Reading a minibinder against a bacterial WYL domain, swap by swap

The target is a bacterial WYL domain-containing protein, and the binder is an 88-residue minibinder.

Target sequence: MDRDIRRAIANKRLIELLYESKRRVAEPHDYGIQKGAAKLLVYQVGGESSSRIPGWKHLDVAKIERLVVLDQAFRGSRGAAHRHHKSWDVLFARVE

Starting binder: GKEKVEIKLKFVQKNFTEEDKKLAKKLAKEALEIVKDESLTDDEKFFKVLDLADSKYPELNVEVEMEEGDENTVAYQLPDGTKETLNQ

Computed backbone of the complex, before any changes:
């Protein structure tokens, strides 16, 4: 899972994942350690039975049951607010 | 932007004390002031809330989500499943 997250961020690929029993399709933006836990910041663009989602989700990597890197790309960072936030104790990867 | 957003604070701590509950409610109220600030874009609201939780409430383990909503508001969920939406 760690390697796939890093690759998806580096290559600007969408991911599909199961989180709290819900399938989600999202842009992976930041991956790192916060408060002793691995976290993944995503911008969710789709999911099962939902059409009203786009939005930021700050996920606990330990709760991701499946993660698949999709062939579909996204444009990268969504702006300065994302690129400049400083919440990470350790930042492994951040999309450009 | 012009869209209305709901920010959800999900507290995911194993040992959630009454002091933690007091802090969680305080964080939610401060987050509401950020969300109600019409000078901020939706992304700025989200990242300011995330930074607030990390910097001022380091003892709380919180998952922050942003969704489209009917009004600019904050909701929170405690580890026992209790949920509340702030309207002020």
């Amino acid at each position: 899972m760690d390697r796939d997250i890093r690759r998806a961020i580096a290559n600007k690929r969408l991911i599909e994942l199961l989180y709290e029993s819900k399938r989600r399709v999202a842009e992976p933006h930041d991956y790192g350690i916060q408060k002793g836990a691995a976290k993944l910041l995503v911008y969710q663009v789709g999911g099962e039975s939902s059409s009203r989602i786009p939005g930021w989700k700050h996920l606990d990597v330990a709760k991701i049951e499946r993660l698949v890197v999709l062939d579909q790309a996204f444009r990268g960072s969504r702006g300065a607010a994302h690129r400049h936030h400083k919440s990470w104790d350790v930042l492994f990867a951040r999309v450009e | 932007g012009k869209e209305k957003v709901e920010i959800k604070l999900k507290f995911v701590q194993k040992n959630f004390t009454e002091e933690d509950k007091k802090l969680a409610k305080k964080l939610a109220k401060e987050a509401l002031e950020i969300v109600k600030d019409e000078s901020l874009t939706d992304d700025e609201k989200f990242f300011k809330v995330l930074d607030l939780a990390d910097s001022k409430y380091p003892e709380l383990n919180v998952e922050v989500e942003m969704e489209e909503g009917d009004e600019n508001t904050v909701a929170y969920q405690l580890p026992d499943g209790t949920k509340e939406t702030l309207n002020q």

The site centres on target strand residues L41, W56, K57 and H58, with A81, H82 and surrounding loops alongside. The binder's second helix lays F46, F47 and L50 on this surface, while its second strand pairs with the target's backbone through V64 and M66. Every structure and effect described here is computed, not measured. Each candidate is built from, and compared with, the best design so far, called the incumbent.

Q: To start simply, what do F47→I and D54→E, both in the binder's second helix, do to affinity?

A: They reduce predicted affinity. F47 ordinarily rests against target L41, W56, A81, H82 and H85, and D54 hydrogen-bonds to target Q34. The candidate has no reliable pose. Losing the broad ring is a plausible cause, but the swaps are not separated.

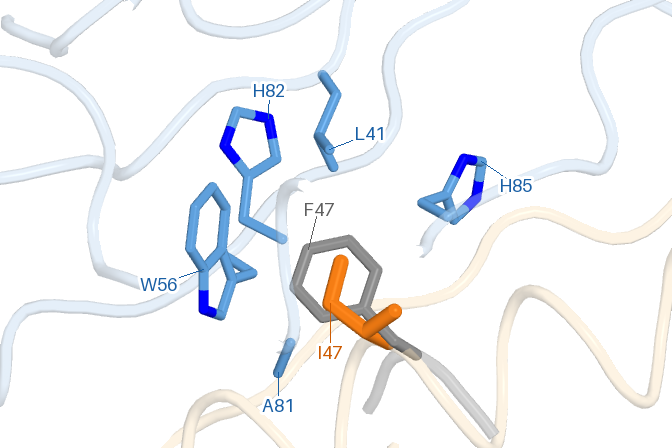
F47→I beside target L41, W56 and H82, with the old side chain gray, the new one orange and target residues blue. Throughout, dashed lines are the polar contacts of just the one model drawn; a bond that most other predictions lack is treated as absent in the text.

Q: Could F46→M in that helix, with E65→Y in the second strand, boost binding?

A: No, predicted binding falls, and the binder cannot be placed with confidence. F46 had packed against target L41 and W56, and E65 against target K57. Flexible methionine may replace a flat ring poorly, though either swap could be responsible.

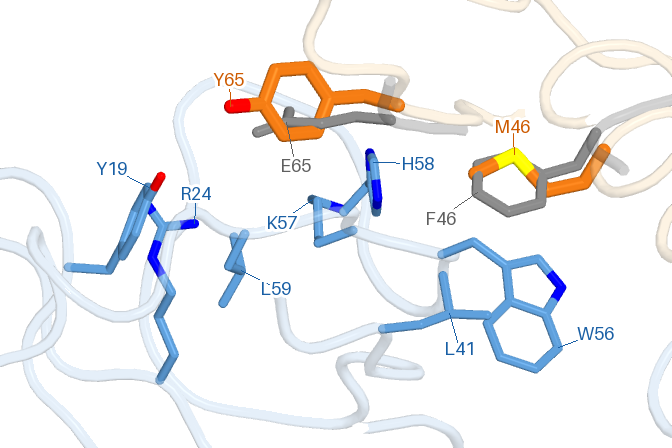
E65→Y and F46→M with target L41, W56 and K57.

Q: Would you expect F47→S to loosen the binder's hold?

A: Yes, the modelled hold loosens, and no dependable pose remains. Small, polar serine presumably cannot cover the hydrophobic patch around target L41 and W56. Here position 47 alone is responsible.

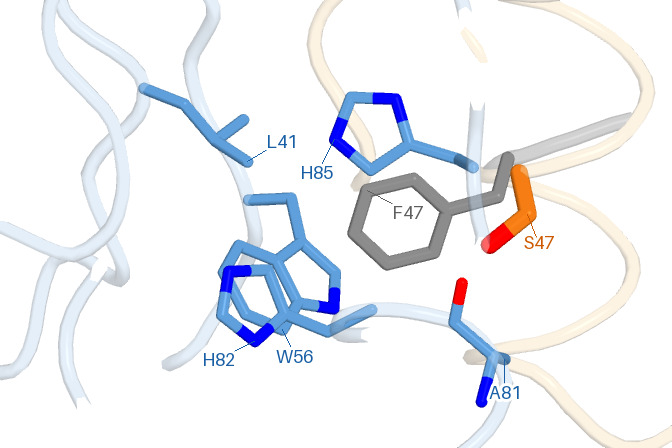
F47→S, laid onto the earlier design's pose, with target L41, W56 and H82.

Q: Would L50→M in the helix, with N87→S in a loop, be a step backward?

A: No, computationally it is more like standing still. M50 keeps leucine's contact with target H58 and adds target H85, but binder M66 slips off target W56. Neither residue at 87 makes steady contact. The starting design stays.

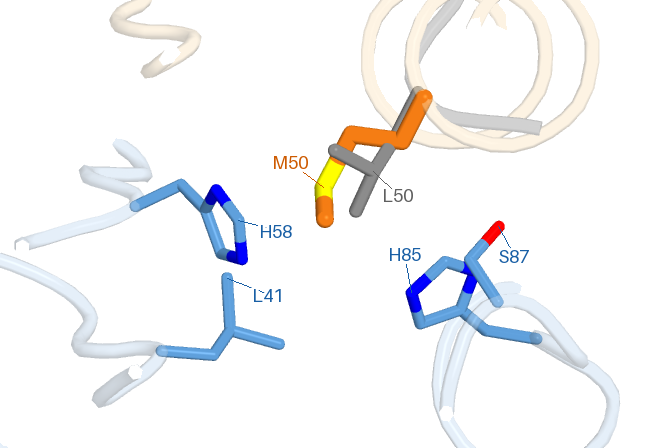
L50→M with target H58 and H85.

Q: What do F46→M and the loop swap L60→G do to affinity?

A: They lower it in the prediction, leaving the pose uncertain. L60 had hydrogen-bonded through its backbone to target K35, and glycine may make that loop too mobile. Both candidates carrying M46 fare worse, which casts suspicion on it without isolating it.

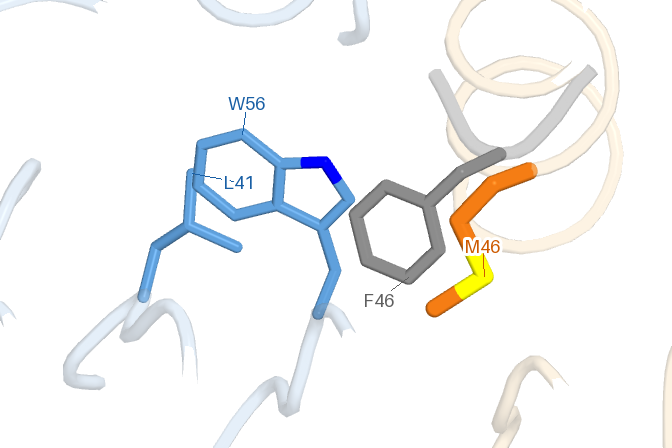
F46→M with target L41 and W56.

Q: Could Y57→L, in the same loop, boost binding?

A: No, binding is predicted to stay about level. Leucine packs against target K35, while the backbone hydrogen bonds from binder positions 57 and 60 to that lysine disappear. Binder D54 also escapes the like charge of target D89. Gains and losses may cancel, and the swap is dropped.

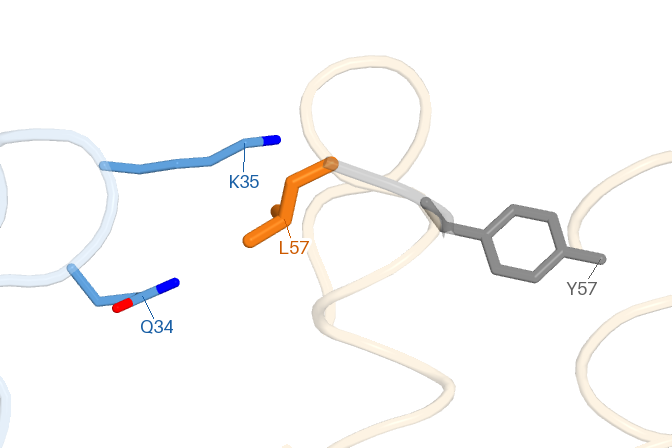
Y57→L with target Q34 and K35.

Q: Would you expect L50→M, with E68→P in the second strand, to loosen the hold?

A: No, the predicted hold tightens, and this becomes the incumbent. M50 touches target H58 as leucine did, while P68 settles against target R52, which glutamate only grazed. Since M50 brought no gain in its earlier pairing, proline's compact, rigid ring is the likelier contributor.

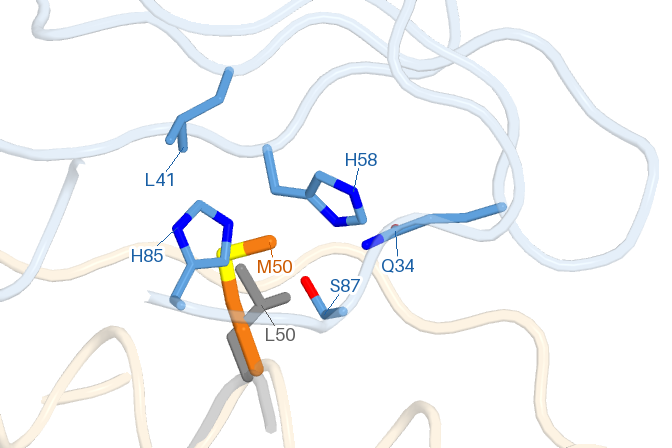
L50→M with target L41, H58 and H85.

Q: Would M50→L, with E67→D in the strand, be a step backward?

A: Yes, predicted binding worsens. L50 reaches target H58 and H85. In the incumbent, E67 hydrogen-bonds to target S51 and lies against it and R52; the shorter aspartate instead forms a salt bridge with target K57. Leaving that target loop may be the cost, although the swaps act together.

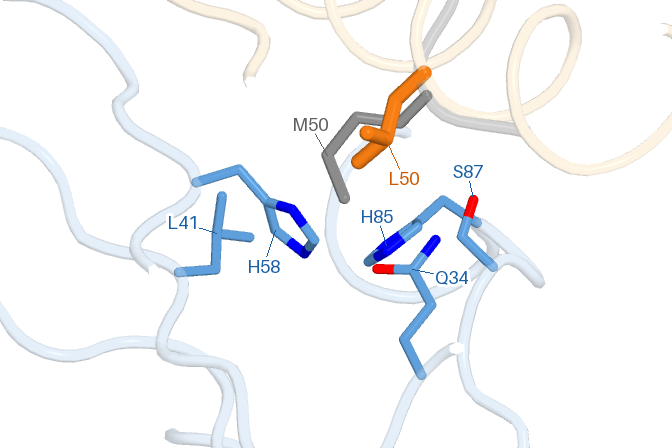
M50→L with target H58 and H85.

Q: What does F47→L do to affinity?

A: It sharply reduces computed affinity. Leucine still meets target L41, W56 and H82 but loses A81 and H85, and new salt bridges from binder D54 to target K35 and K86 do not compensate. Hydrophobicity alone seems insufficient: this pocket appears to need the ring's breadth.

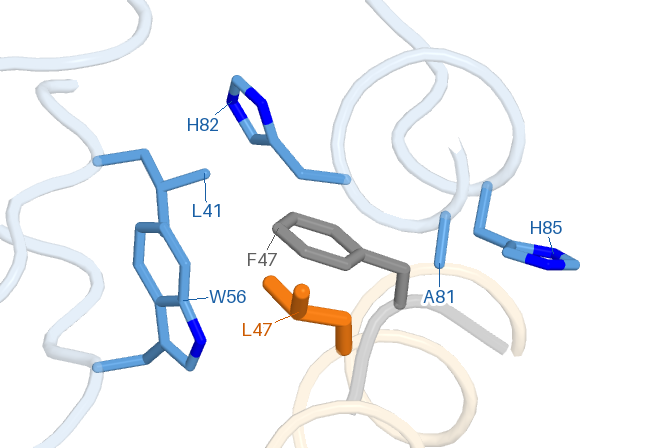
F47→L with target L41, W56, A81, H82 and H85.

Q: Could V64→F, in the second strand, boost binding?

A: Yes, by a large predicted margin, giving a new incumbent. The backbone pairing with target H58 persists, and the ring now packs against that histidine, while binder M50 leaves it. Binder P58 and N61 engage target K35 as Y57 lets go, and binder E63 gains a salt bridge with target K39. An aromatic face on H58 probably helps seat this whole edge.

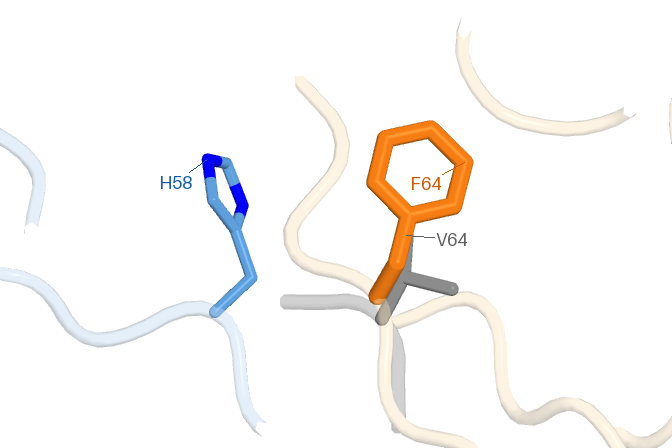
V64→F with target H58.

Q: Would you expect K8→A in the first strand, with F64→M, to loosen the hold?

A: Yes, the modelled hold is far weaker. K8 only brushed target S51, and alanine makes no steady contact. M64 keeps the backbone pairing but no longer packs against target H58, and the recent links to target K35 and K39 vanish. The missing ring is the likelier explanation.

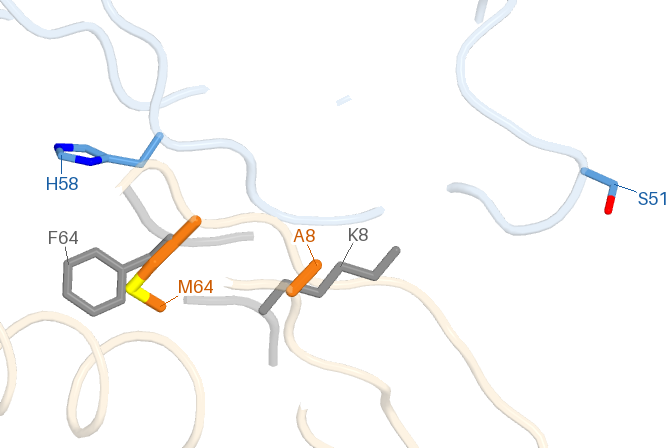
F64→M and K8→A with target S51 and H58.

Q: Would D51→I in the helix, with E67→W, be a step backward?

A: No, the prediction hardly moves, and the incumbent stays. I51 still touches target H85 but cannot make aspartate's hydrogen bonds to the backbone of target K86 and S87. W67 lies against target R52 and gives up S51, while binder P68 and D70 lose R52. Tryptophan's broad surface may offset those losses.

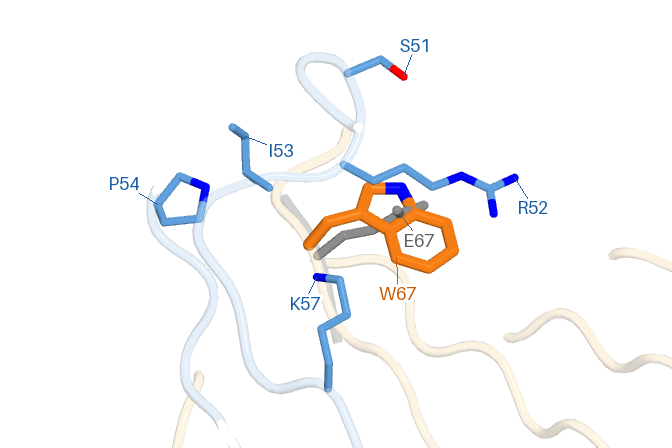
E67→W with target S51, R52 and I53.

Q: What do F46→Y and F64→Y do to affinity?

A: They reduce predicted affinity. Y46 still meets target L41 and W56, and Y64 still meets target H58, so the contacts do not explain the drop. One added hydroxyl, or both, may be awkward to bury.

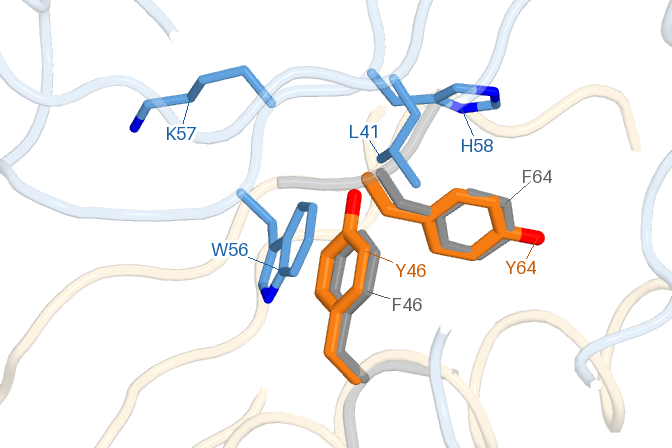
F46→Y and F64→Y with target L41, W56 and H58.

Q: Could P68→V, with D70→W in the following loop, boost binding?

A: No, binding is expected to fall steeply. Proline lay against target R52 and I53, whereas valine scarcely reaches R52. Tryptophan forfeits D70's salt bridge with that arginine and finds no steady partner. Together they appear to release this end of the interface.

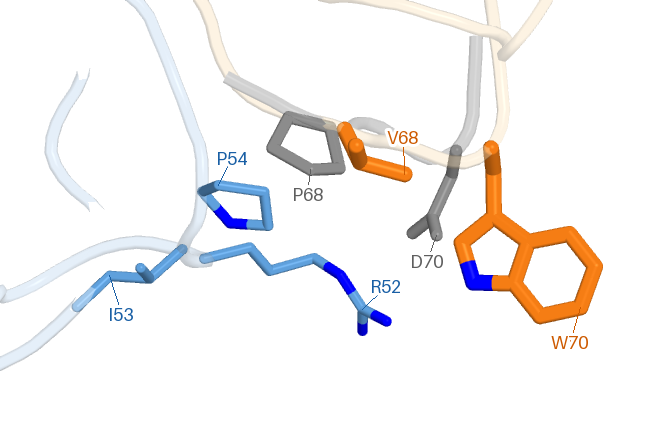
P68→V and D70→W with target R52, I53 and P54.

Q: Would you expect F64→L and P68→Y to loosen the hold?

A: Yes, greatly, according to the model. L64 retains only the backbone pairing with target H58, and the contacts of binder P58, N61 and E63 with target K35 and K39 are lost again. Y68 trades proline's packing for a backbone hydrogen bond to target R52. Both swaps remove packing, so either may matter.

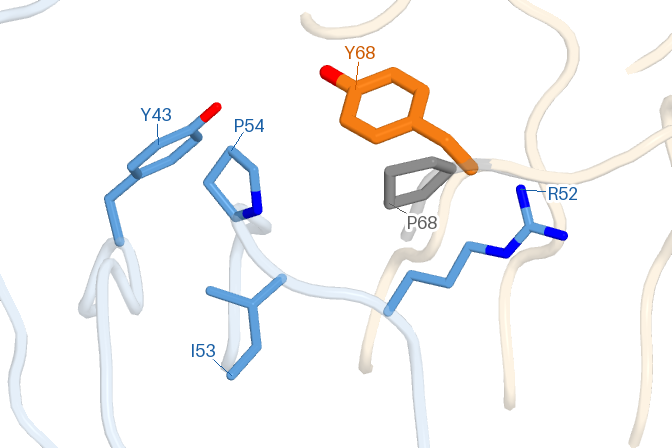
P68→Y with target R52, I53 and P54.

Q: Would the loop swap P58→E be a step backward?

A: Yes, computed binding worsens. Glutamate keeps the backbone hydrogen bond to target K35 but forms no salt bridge with it. The contacts show no clear cause; proline may help by stiffening the binder's loop.

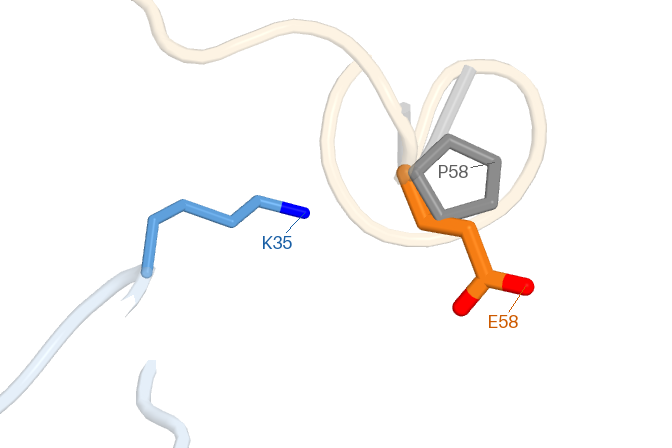
P58→E with target K35.

Q: What do the loop swaps E3→P and Q13→N do to affinity?

A: They raise predicted affinity, and the candidate becomes the incumbent. Neither position touches the target steadily, before or after, and the only new contact brings binder K10 near the like-charged target K63. The interface does not account for this gain.

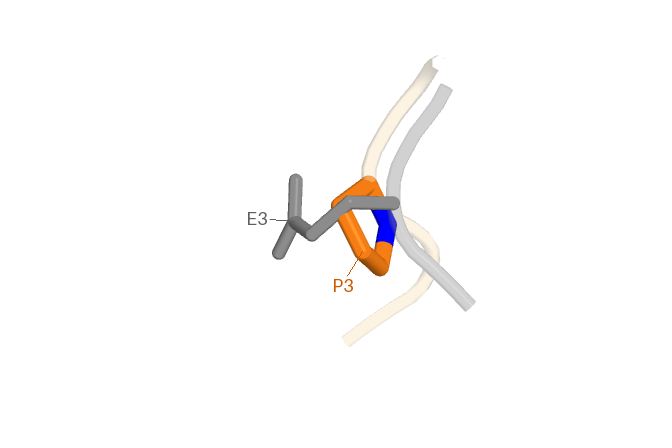
E3→P, with no target residue near enough to draw.

Q: Could K8→L, with D43→W in the second helix, boost binding?

A: No, predicted binding drops heavily and no trustworthy pose emerges. K8 made only slight contact with target S51, but D43 both hydrogen-bonded to and packed against target W56. Bulky tryptophan cannot accept that bond as aspartate does and may crowd the site, though it is not tested alone.

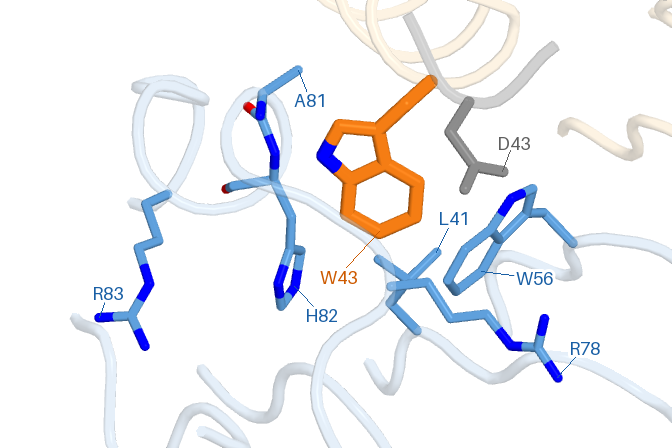
D43→W with target W56, R78 and H82.

Q: Would you expect M50→D and E65→D to loosen the hold?

A: Yes, the modelled hold loosens greatly. D50 adds a hydrogen bond to its packing on target H85, and D65 adds a salt bridge with target K57. However, binder F64 comes off target H58, N61 off target K35 and E63 off target K39. The new polar links seem a poor trade for that seating.

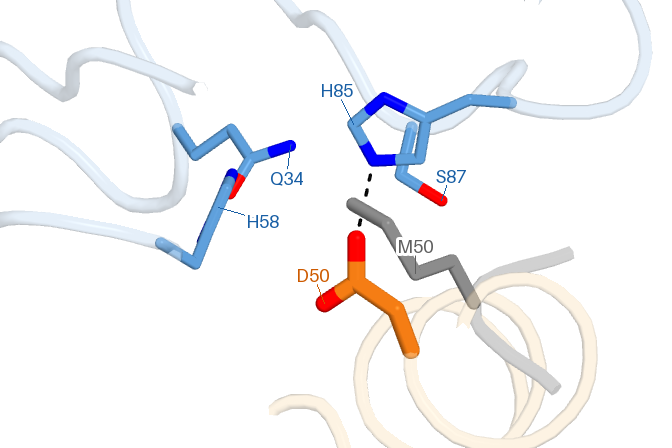
M50→D with target Q34, H58 and H85.

The last incumbent is the best design overall. It carries E3→P, Q13→N, L50→M, V64→F and E68→P, has a confidently modelled interface, and is predicted to bind far better than the start.

Final binder: GKPKVEIKLKFVNKNFTEEDKKLAKKLAKEALEIVKDESLTDDEKFFKVMDLADSKYPELNVEFEMEPGDENTVAYQLPDGTKETLNQ

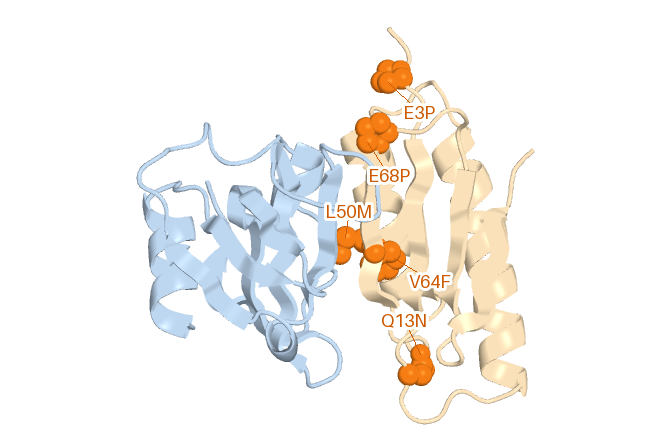
The whole final complex, with the target pale blue, the binder pale orange and side chains that differ from the start as orange spheres.

So what does this target want? The predictions favor phenylalanine at binder position 47, spanning target L41, W56, A81, H82 and H85, and at 64, covering target H58 atop the paired strands. Single swaps support both, as they do proline at binder 58, beside target K35. Paired swaps suggest keeping binder F46 and D43 against target W56, an uncharged, hydrophobic residue at 50, and binder P68 and D70 against target R52. Binder positions 51, 57 and 67 appear more tolerant, although the candidate with aspartate at 67 fares worse.

The predictions disfavor smaller or nonaromatic replacements for the three phenylalanines, tyrosine at 46 and 64 together, and new salt bridges gained at the expense of close packing.